The target is a Regulator of ribonuclease activity B domain-containing protein from Paenibacillus.

Target sequence: MTKYLLIVCLLSLLIGCNNTKENQSVVNVTNNKMILEQYFYSSNEEDLRELSERLKKDGYGINDFKSYELRGETEWYFYSSKEVTEDEINQEDIKSENYAKEYNVGYDGHGFPLE

Starting antibody Fv, with heavy (HC) and light (LC) chains each numbered sequentially: VH: EVKLEESGGGLVQPGGSMKLSCAASGFTLVGLIMDWVRQSPEKGLEWVAEILPRGRGYAIHYAESVKGRFTVSRDDSKSSVYLQMNSLRAEDTGIYYCSGQIFEYWGQGTLVTVSA VL: QVVLTQSPGIMSASPGEKVTITCSASSSVQYMYWFQQKPGTSPKLWIYSTSNLASGVPARFRGSGSGTSYSLTISRMEAEDAATYYCQQSYSLPLTFGGGTKLEIK

Folding the sequences together gives this model.
Amino acid sequence: MTKYLLIVCLLSLLIGCNNTKENQSVVNVTNNKMILEQYFYSSNEEDLRELSERLKKDGYGINDFKSYELRGETEWYFYSSKEVTEDEINQEDIKSENYAKEYNVGYDGHGFPLE
Amino acid sequence: EVKLEESGGGLVQPGGSMKLSCAASGFTLVGLIMDWVRQSPEKGLEWVAEILPRGRGYAIHYAESVKGRFTVSRDDSKSSVYLQMNSLRAEDTGIYYCSGQIFEYWGQGTLVTVSA
Amino acid sequence: QVVLTQSPGIMSASPGEKVTITCSASSSVQYMYWFQQKPGTSPKLWIYSTSNLASGVPARFRGSGSGTSYSLTISRMEAEDAATYYCQQSYSLPLTFGGGTKLEIK
Repeated sequence: MTKYLLIVCLLSLLIGCNNTKENQSVVNVTNNKMILEQYFYSSNEEDLRELSERLKKDGYGINDFKSYELRGETEWYFYSSKEVTEDEINQEDIKSENYAKEYNVGYDGHGFPLE
Repeated sequence: EVKLEESGGGLVQPGGSMKLSCAASGFTLVGLIMDWVRQSPEKGLEWVAEILPRGRGYAIHYAESVKGRFTVSRDDSKSSVYLQMNSLRAEDTGIYYCSGQIFEYWGQGTLVTVSA
Repeated sequence: QVVLTQSPGIMSASPGEKVTITCSASSSVQYMYWFQQKPGTSPKLWIYSTSNLASGVPARFRGSGSGTSYSLTISRMEAEDAATYYCQQSYSLPLTFGGGTKLEIK
């Protein structure tokens, strides 16, 4: 995970604002971006495809639209992807629960591809 | 690269305990059904245990031969699945594989030998 | 428990021969799965949902069947196809595998 330091202190307005090396650790946190993956599933392929198209239009990546058999039933799934900061994760979970309800599909939660 | 990697195998005496780990890299375990499968010359491939994802209530199923002695668990935040094996018997000897999404993904396996 | 019986247990085939491996289930299973395993490696998904080839599987492989009777066919044997093949069902718990068919090249 690449971290970028962005000094957000308004140095031009606050001549006394000093984001020297002592303060770099304090401002580092806002630059940590991660790829959030979220899992959606349904026994109804068409409902799930409609959600996937909606998520594309809303700026998400869509990974691996696939299916598998579980106890004689076909289940379809995909992962959505989006670059987020840690503090955005809860909002994304709430949004994904709402997307799932709107399209009558399941939402299994979020994860991050490690390494 | 997408990979499952088992660890924790080795030699153990009958009646002993051992914990296997399975770590995923390059992908998340979220949403996936995870299984343990073992292999021996005597019994071939034998399904051991399964743990379903959060959306399925983390439901767990065991083969009858291990029920009450083995415990499967998962920690999706660490991309890991575990198999705690207690009261081990000689017939538990084999290569233990971690497998994902109903056997679509397989690790390399870890050898468990139960011998006096 | 669904018992999967593979036939034959071991066979040899010359390059270019048609190979058929069968898997009989003790009760209906809706779909069959097939795995290829070579010595020193883990099983690989080869055929899923009875007739679909997994990624990278050569087109000379074919899966077929329904109910309790399933087969894996290689239209023309090649040396790289020598391996042990297992059938597997996920219809009911416990999940079960066949005993395997060891396929050798002549």

All structures and binding effects here are computed rather than measured, and they may be mistaken.

Do G to M at HC position 31, Q to L at HC 101 and S to W at LC 90 make the association less stable? Yes, much less, the prediction says. In the starting design, our template, HC G31 hydrogen bonds through its backbone to target Y39 and D108, and HC Q101 hydrogen bonds to Y39. Leucine's side chain cannot make that bond, and methionine may crowd the loop, but the variant has no reliable pose to check.

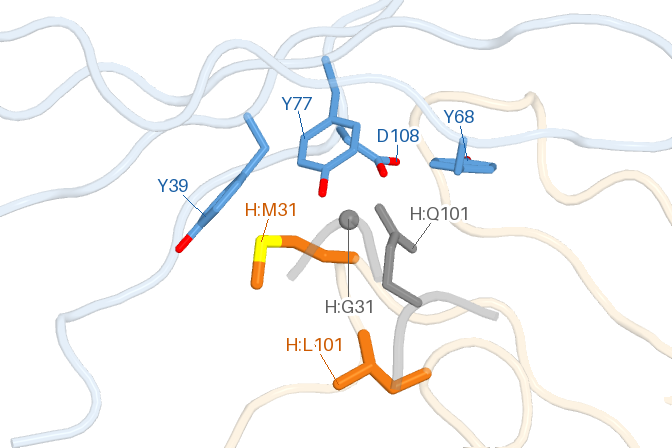
HC G31M and Q101L near target Y39, Y68 and D108, with old side chains gray, new ones orange and target residues blue. Dashes in these pictures mark polar contacts in a single prediction; a bond that most other predictions lack is treated as absent in the text.

What is the expected affinity change for G to Y at HC 31, I to L at HC 33 and Y to N at LC 33? A large decrease. HC Y31 lies against target Y39 and D108 but loses glycine's backbone bonds. HC I33 rested on target Y68 and L70, whereas leucine only grazes L70, and LC N33 loses contact with target E69. Nearby HC G26 and V30 lose hydrogen bonds too, suggesting that CDR-H1 is unseated.

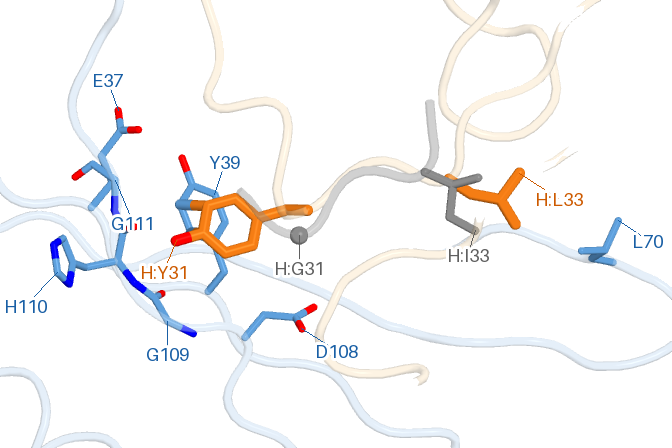
HC G31Y and I33L near target Y39, L70 and D108.

Would you keep G to Y at HC 31 paired with I to D at HC 33? Drop it; predicted binding suffers badly. No dependable pose emerges, but aspartate puts a charge where isoleucine met the nonpolar surfaces of target Y68 and L70, which is probably costly.

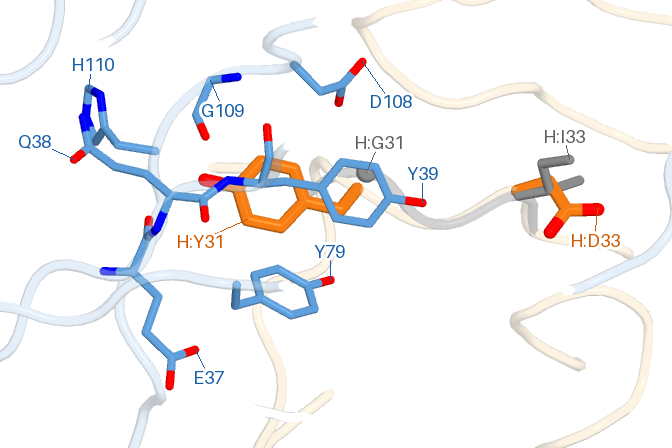
HC G31Y and I33D, overlaid on the template's pose, near target Y39, Y79 and D108.

Do F to G at HC 27, I to F at HC 33 and R to G at HC 54 weaken or strengthen binding? Neither; the prediction is about steady, so the template stays. HC 27 only skims the target either way, and HC F33 preserves the packing against target Y68 and L70. HC G54 gives up arginine's salt bridge to target E97, a loss that new hydrogen bonds to target Y68, E69 and Y79 may offset.

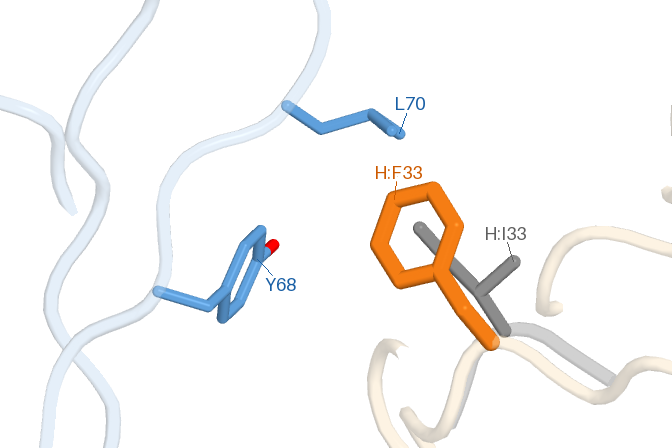
HC I33F beside target Y68 and L70.

What impact do E to P at HC 50 and S to R at LC 90 have on binding strength? It is predicted to fall sharply. HC E50 forms a salt bridge with target R71, which LC S90 lightly touches. Removing the acid while adding a positive charge nearby plausibly repels R71, although the new pose is too uncertain to tell.

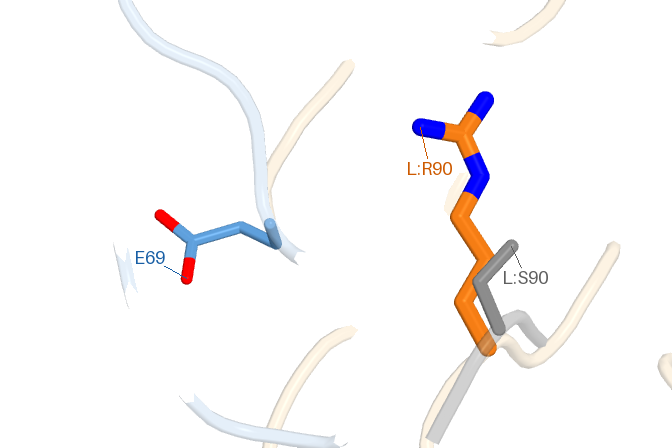
LC S90R, overlaid on the template's pose, near target E69.

What follows from G to Y at HC 31, R to H at HC 56 and Q to Y at HC 101? Decline, and a steep one in the model. There is no trustworthy pose to read. Histidine, shorter and mostly neutral, is likely a poor substitute in HC R56's salt bridge with target E75, and both tyrosines add bulk near target Y39.

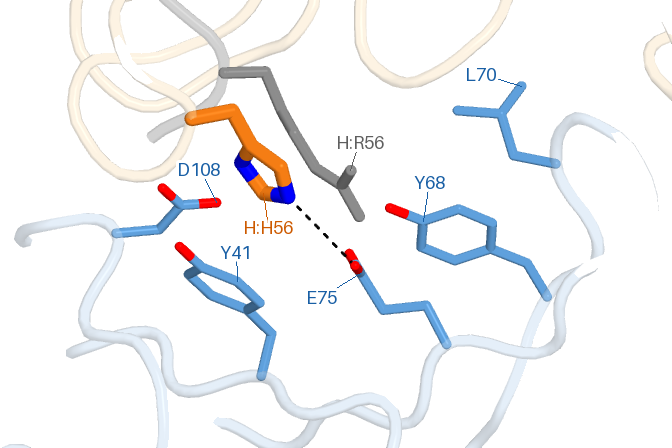
HC R56H near target Y41, Y68 and E75.

Do V to G at HC 30, R to F at HC 56 and Q to L at HC 101 destabilize the association? Yes, heavily, by computation. Glycine removes the side chain that lay on target G109 and H110, phenylalanine cannot pair with target E75, and leucine lacks the amide that bonded to target Y39. With no convincing pose, the blame cannot be divided.

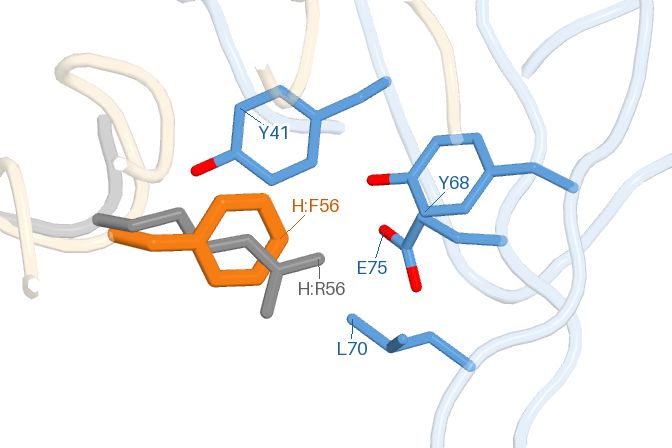
HC R56F near target Y68, L70 and E75.

How is affinity expected to change with I to L at HC 33, R to Y at HC 54 and I to V at HC 102? It drops a long way. Both isoleucines leaned on target Y68, and HC R54 paired with target E97. Reshaping that nonpolar patch while removing a charge may be too much at once, but the model settles on no clear pose.

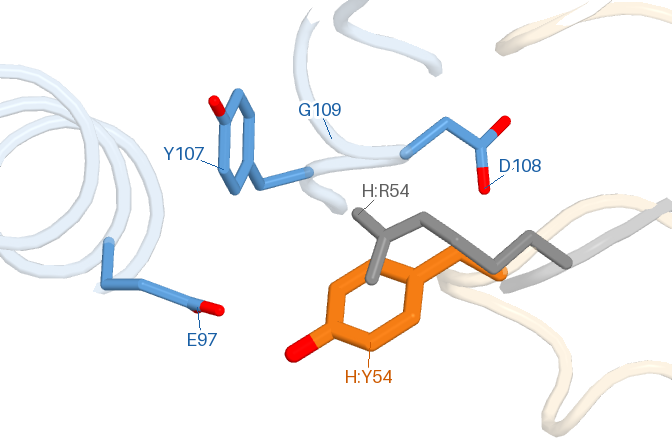
HC R54Y near target E97, Y107 and D108.

Keep or drop G to E at HC 31, I to R at HC 102 and S to T at LC 49? Drop them; modelled binding is far poorer. The pose is unresolved, so we can only infer that glutamate sits badly beside acidic target D108, or that arginine spoils the packing on target Y68. LC S49 made only a glancing contact with target E69.

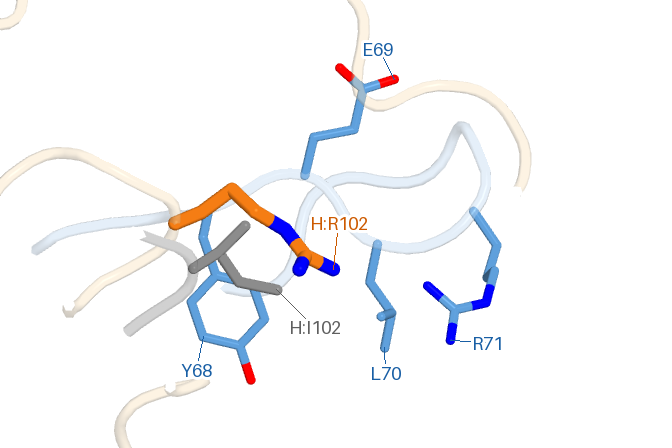
HC I102R near target Y68, E69 and L70.

Is binding weaker or stronger with V to I at HC 30, G to Q at HC 31 and S to D at LC 49? Weaker, as predicted. The pose shifts: HC I30 moves from target G109 and H110 to Y39, and HC Q31 bonds to the backbone of target F40 and F78. LC D49 sits close to the like charge of target E69. The new contacts apparently fail to repay the disruption.

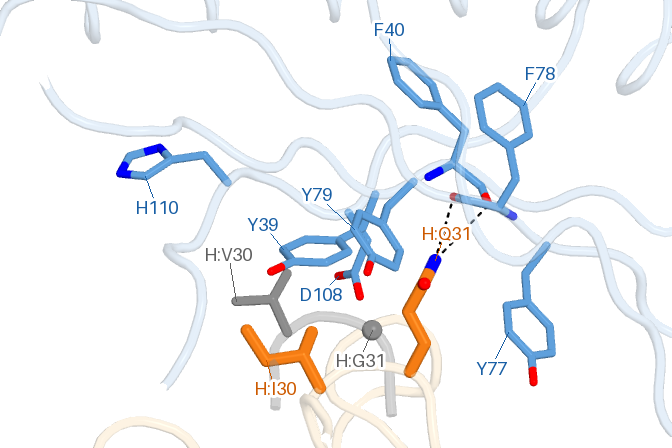
HC V30I and G31Q near target Y39, F40, Y77 and F78.

How do V to W at HC 30 and L to Q at LC 93 affect binding strength? It is essentially unchanged in the prediction, and neither mutation is carried forward. Tryptophan spreads over target H110, G111 and F112, while glutamine stays against target R71 and adds a hydrogen bond. Several CDR-H1 backbone bonds disappear, so this looks like an even trade.

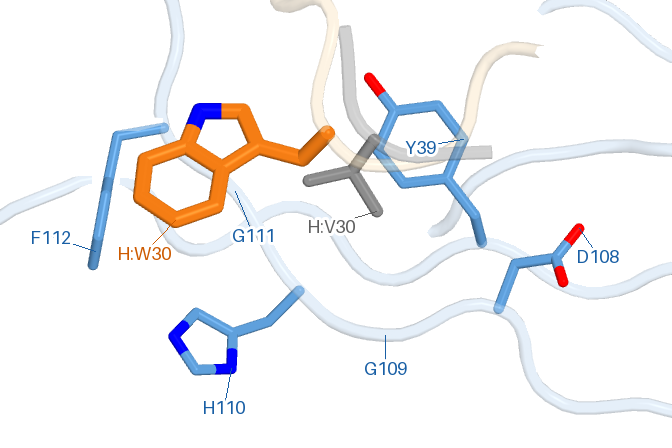
HC V30W near target H110, G111 and F112.

What verdict sums up R to F at HC 54, Q to L at LC 30 and Y to R at LC 33? Decline, according to the model. HC F54 loses the bridge to target E97, and LC L30 still meets target G72 but without a hydrogen bond. LC R33 bonds to target E69's backbone instead of packing against it. Since an earlier variant tolerated losing HC R54, that bridge may not be the whole explanation.

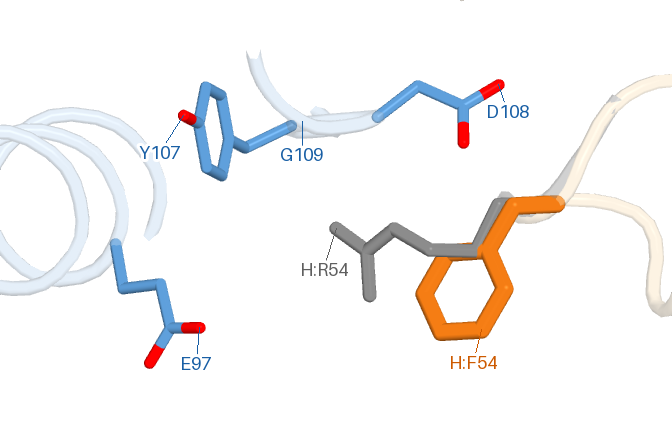
HC R54F near target E97, Y107 and D108.

Do L to F at HC 29 and G to N at HC 57 make the association less stable? No, it is predicted to become more stable, and this variant becomes the template. Neither position holds steady contact with the target, before or after, so the effect is presumably indirect, perhaps through loop shape. HC T28 gains hydrogen bonds to target E37 and Y79, and HC V30 now rests on D108, although some other CDR-H1 backbone bonds are lost.

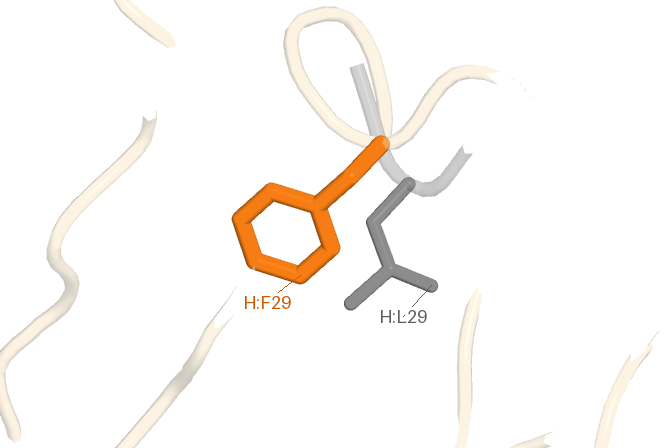
HC L29F, with no target residue close enough to draw.

What affinity change is expected from I to M at HC 33, I to P at HC 102 and S to Q at LC 90? A large decrease. Both new HC residues touch target L70, but neither keeps isoleucine's hold on Y68. LC Q90 packs against target R71, while HC T28 comes away from Y79 and G111. Uncovering Y68 and loosening CDR-H1 are the likely costs.

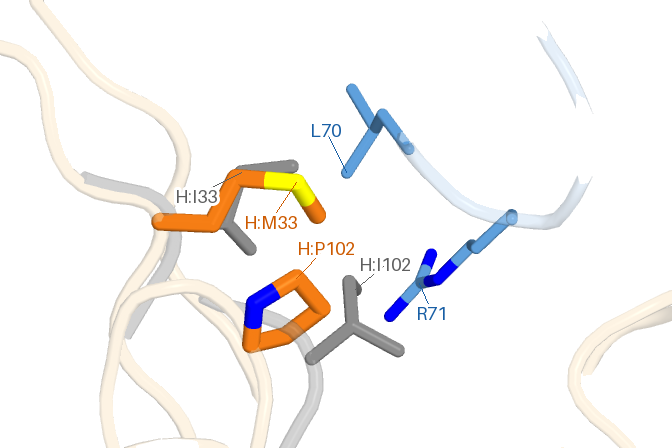
HC I33M and I102P near target L70 and R71, with the template overlaid on the variant's pose.

Would you keep R to K at HC 56, I to M at HC 102 and S to T at LC 90? Keep them; predicted binding improves, giving a new template. Lysine preserves the salt bridge to target E75, methionine stays on target Y68, and threonine still just brushes target R71. LC Y91 gains packing on R71, but HC Q101 loses its contacts and HC E104 its bridge to target K66. The contacts alone don't explain the gain.

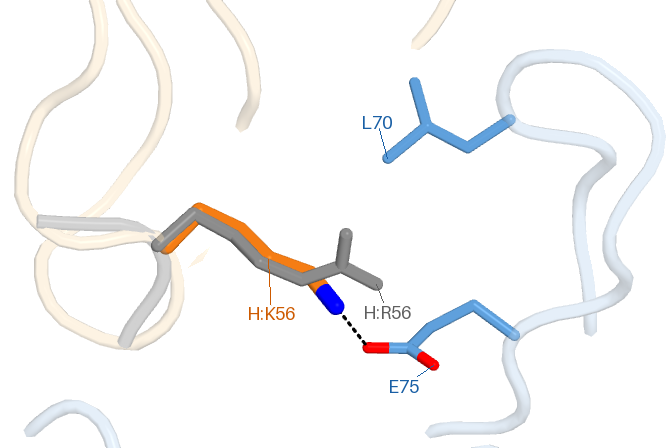
HC R56K near target L70 and E75.

Do V to A at HC 30 and L to Y at HC 32 weaken or strengthen binding? They weaken it greatly in the prediction, so the template stands. Valine covered target D108, G109 and H110, whereas alanine reaches only G109. Tyrosine packs on target Y79, which leucine hardly reached, but that seems not to compensate, and its bulk may itself disturb the loop.

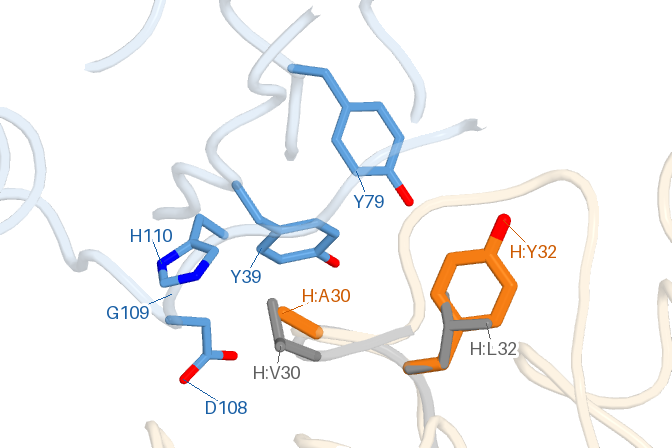
HC V30A and L32Y near target Y79, D108, G109 and H110.

The best design combines HC L29F, G57N, R56K and I102M with LC S90T. It is predicted to bind far better than the start, with a confidently modelled interface: VH: EVKLEESGGGLVQPGGSMKLSCAASGFTFVGLIMDWVRQSPEKGLEWVAEILPRGKNYAIHYAESVKGRFTVSRDDSKSSVYLQMNSLRAEDTGIYYCSGQMFEYWGQGTLVTVSA VL: QVVLTQSPGIMSASPGEKVTITCSASSSVQYMYWFQQKPGTSPKLWIYSTSNLASGVPARFRGSGSGTSYSLTISRMEAEDAATYYCQQTYSLPLTFGGGTKLEIK

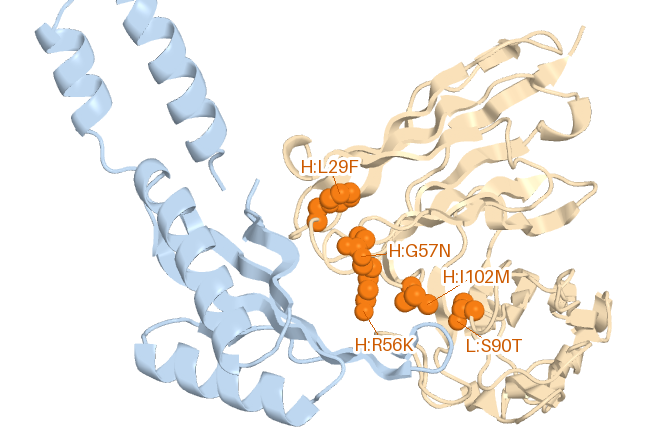
The final complex, with the target pale blue, the binder pale orange and mutated side chains as orange spheres.

What does this target want? Every step changed several residues, so the lessons are inferences. The predictions favor a close-fitting CDR-H1, with HC T28 against target E37, Y79 and G111, valine or a larger nonpolar residue at HC 30 near H110, and glycine at HC 31 beside Y39. They favor nonpolar side chains that cover target Y68: isoleucine or phenylalanine at HC 33, and isoleucine or methionine at HC 102.

Around that core they favor matched charges: HC E50 for target R71, lysine or arginine at HC 56 for E75 and, less strictly, HC R54 for E97. LC Y31, Y91 and L93 cover target E69, R71 and G72, while LC 90 does best small. HC F29 with N57 appears to help without touching the target.

The predictions discourage any side chain at HC 31, shrinking HC 30, charges at HC 33 or 102, leucine or tyrosine at HC 101, and like charges beside target E69, R71 or D108.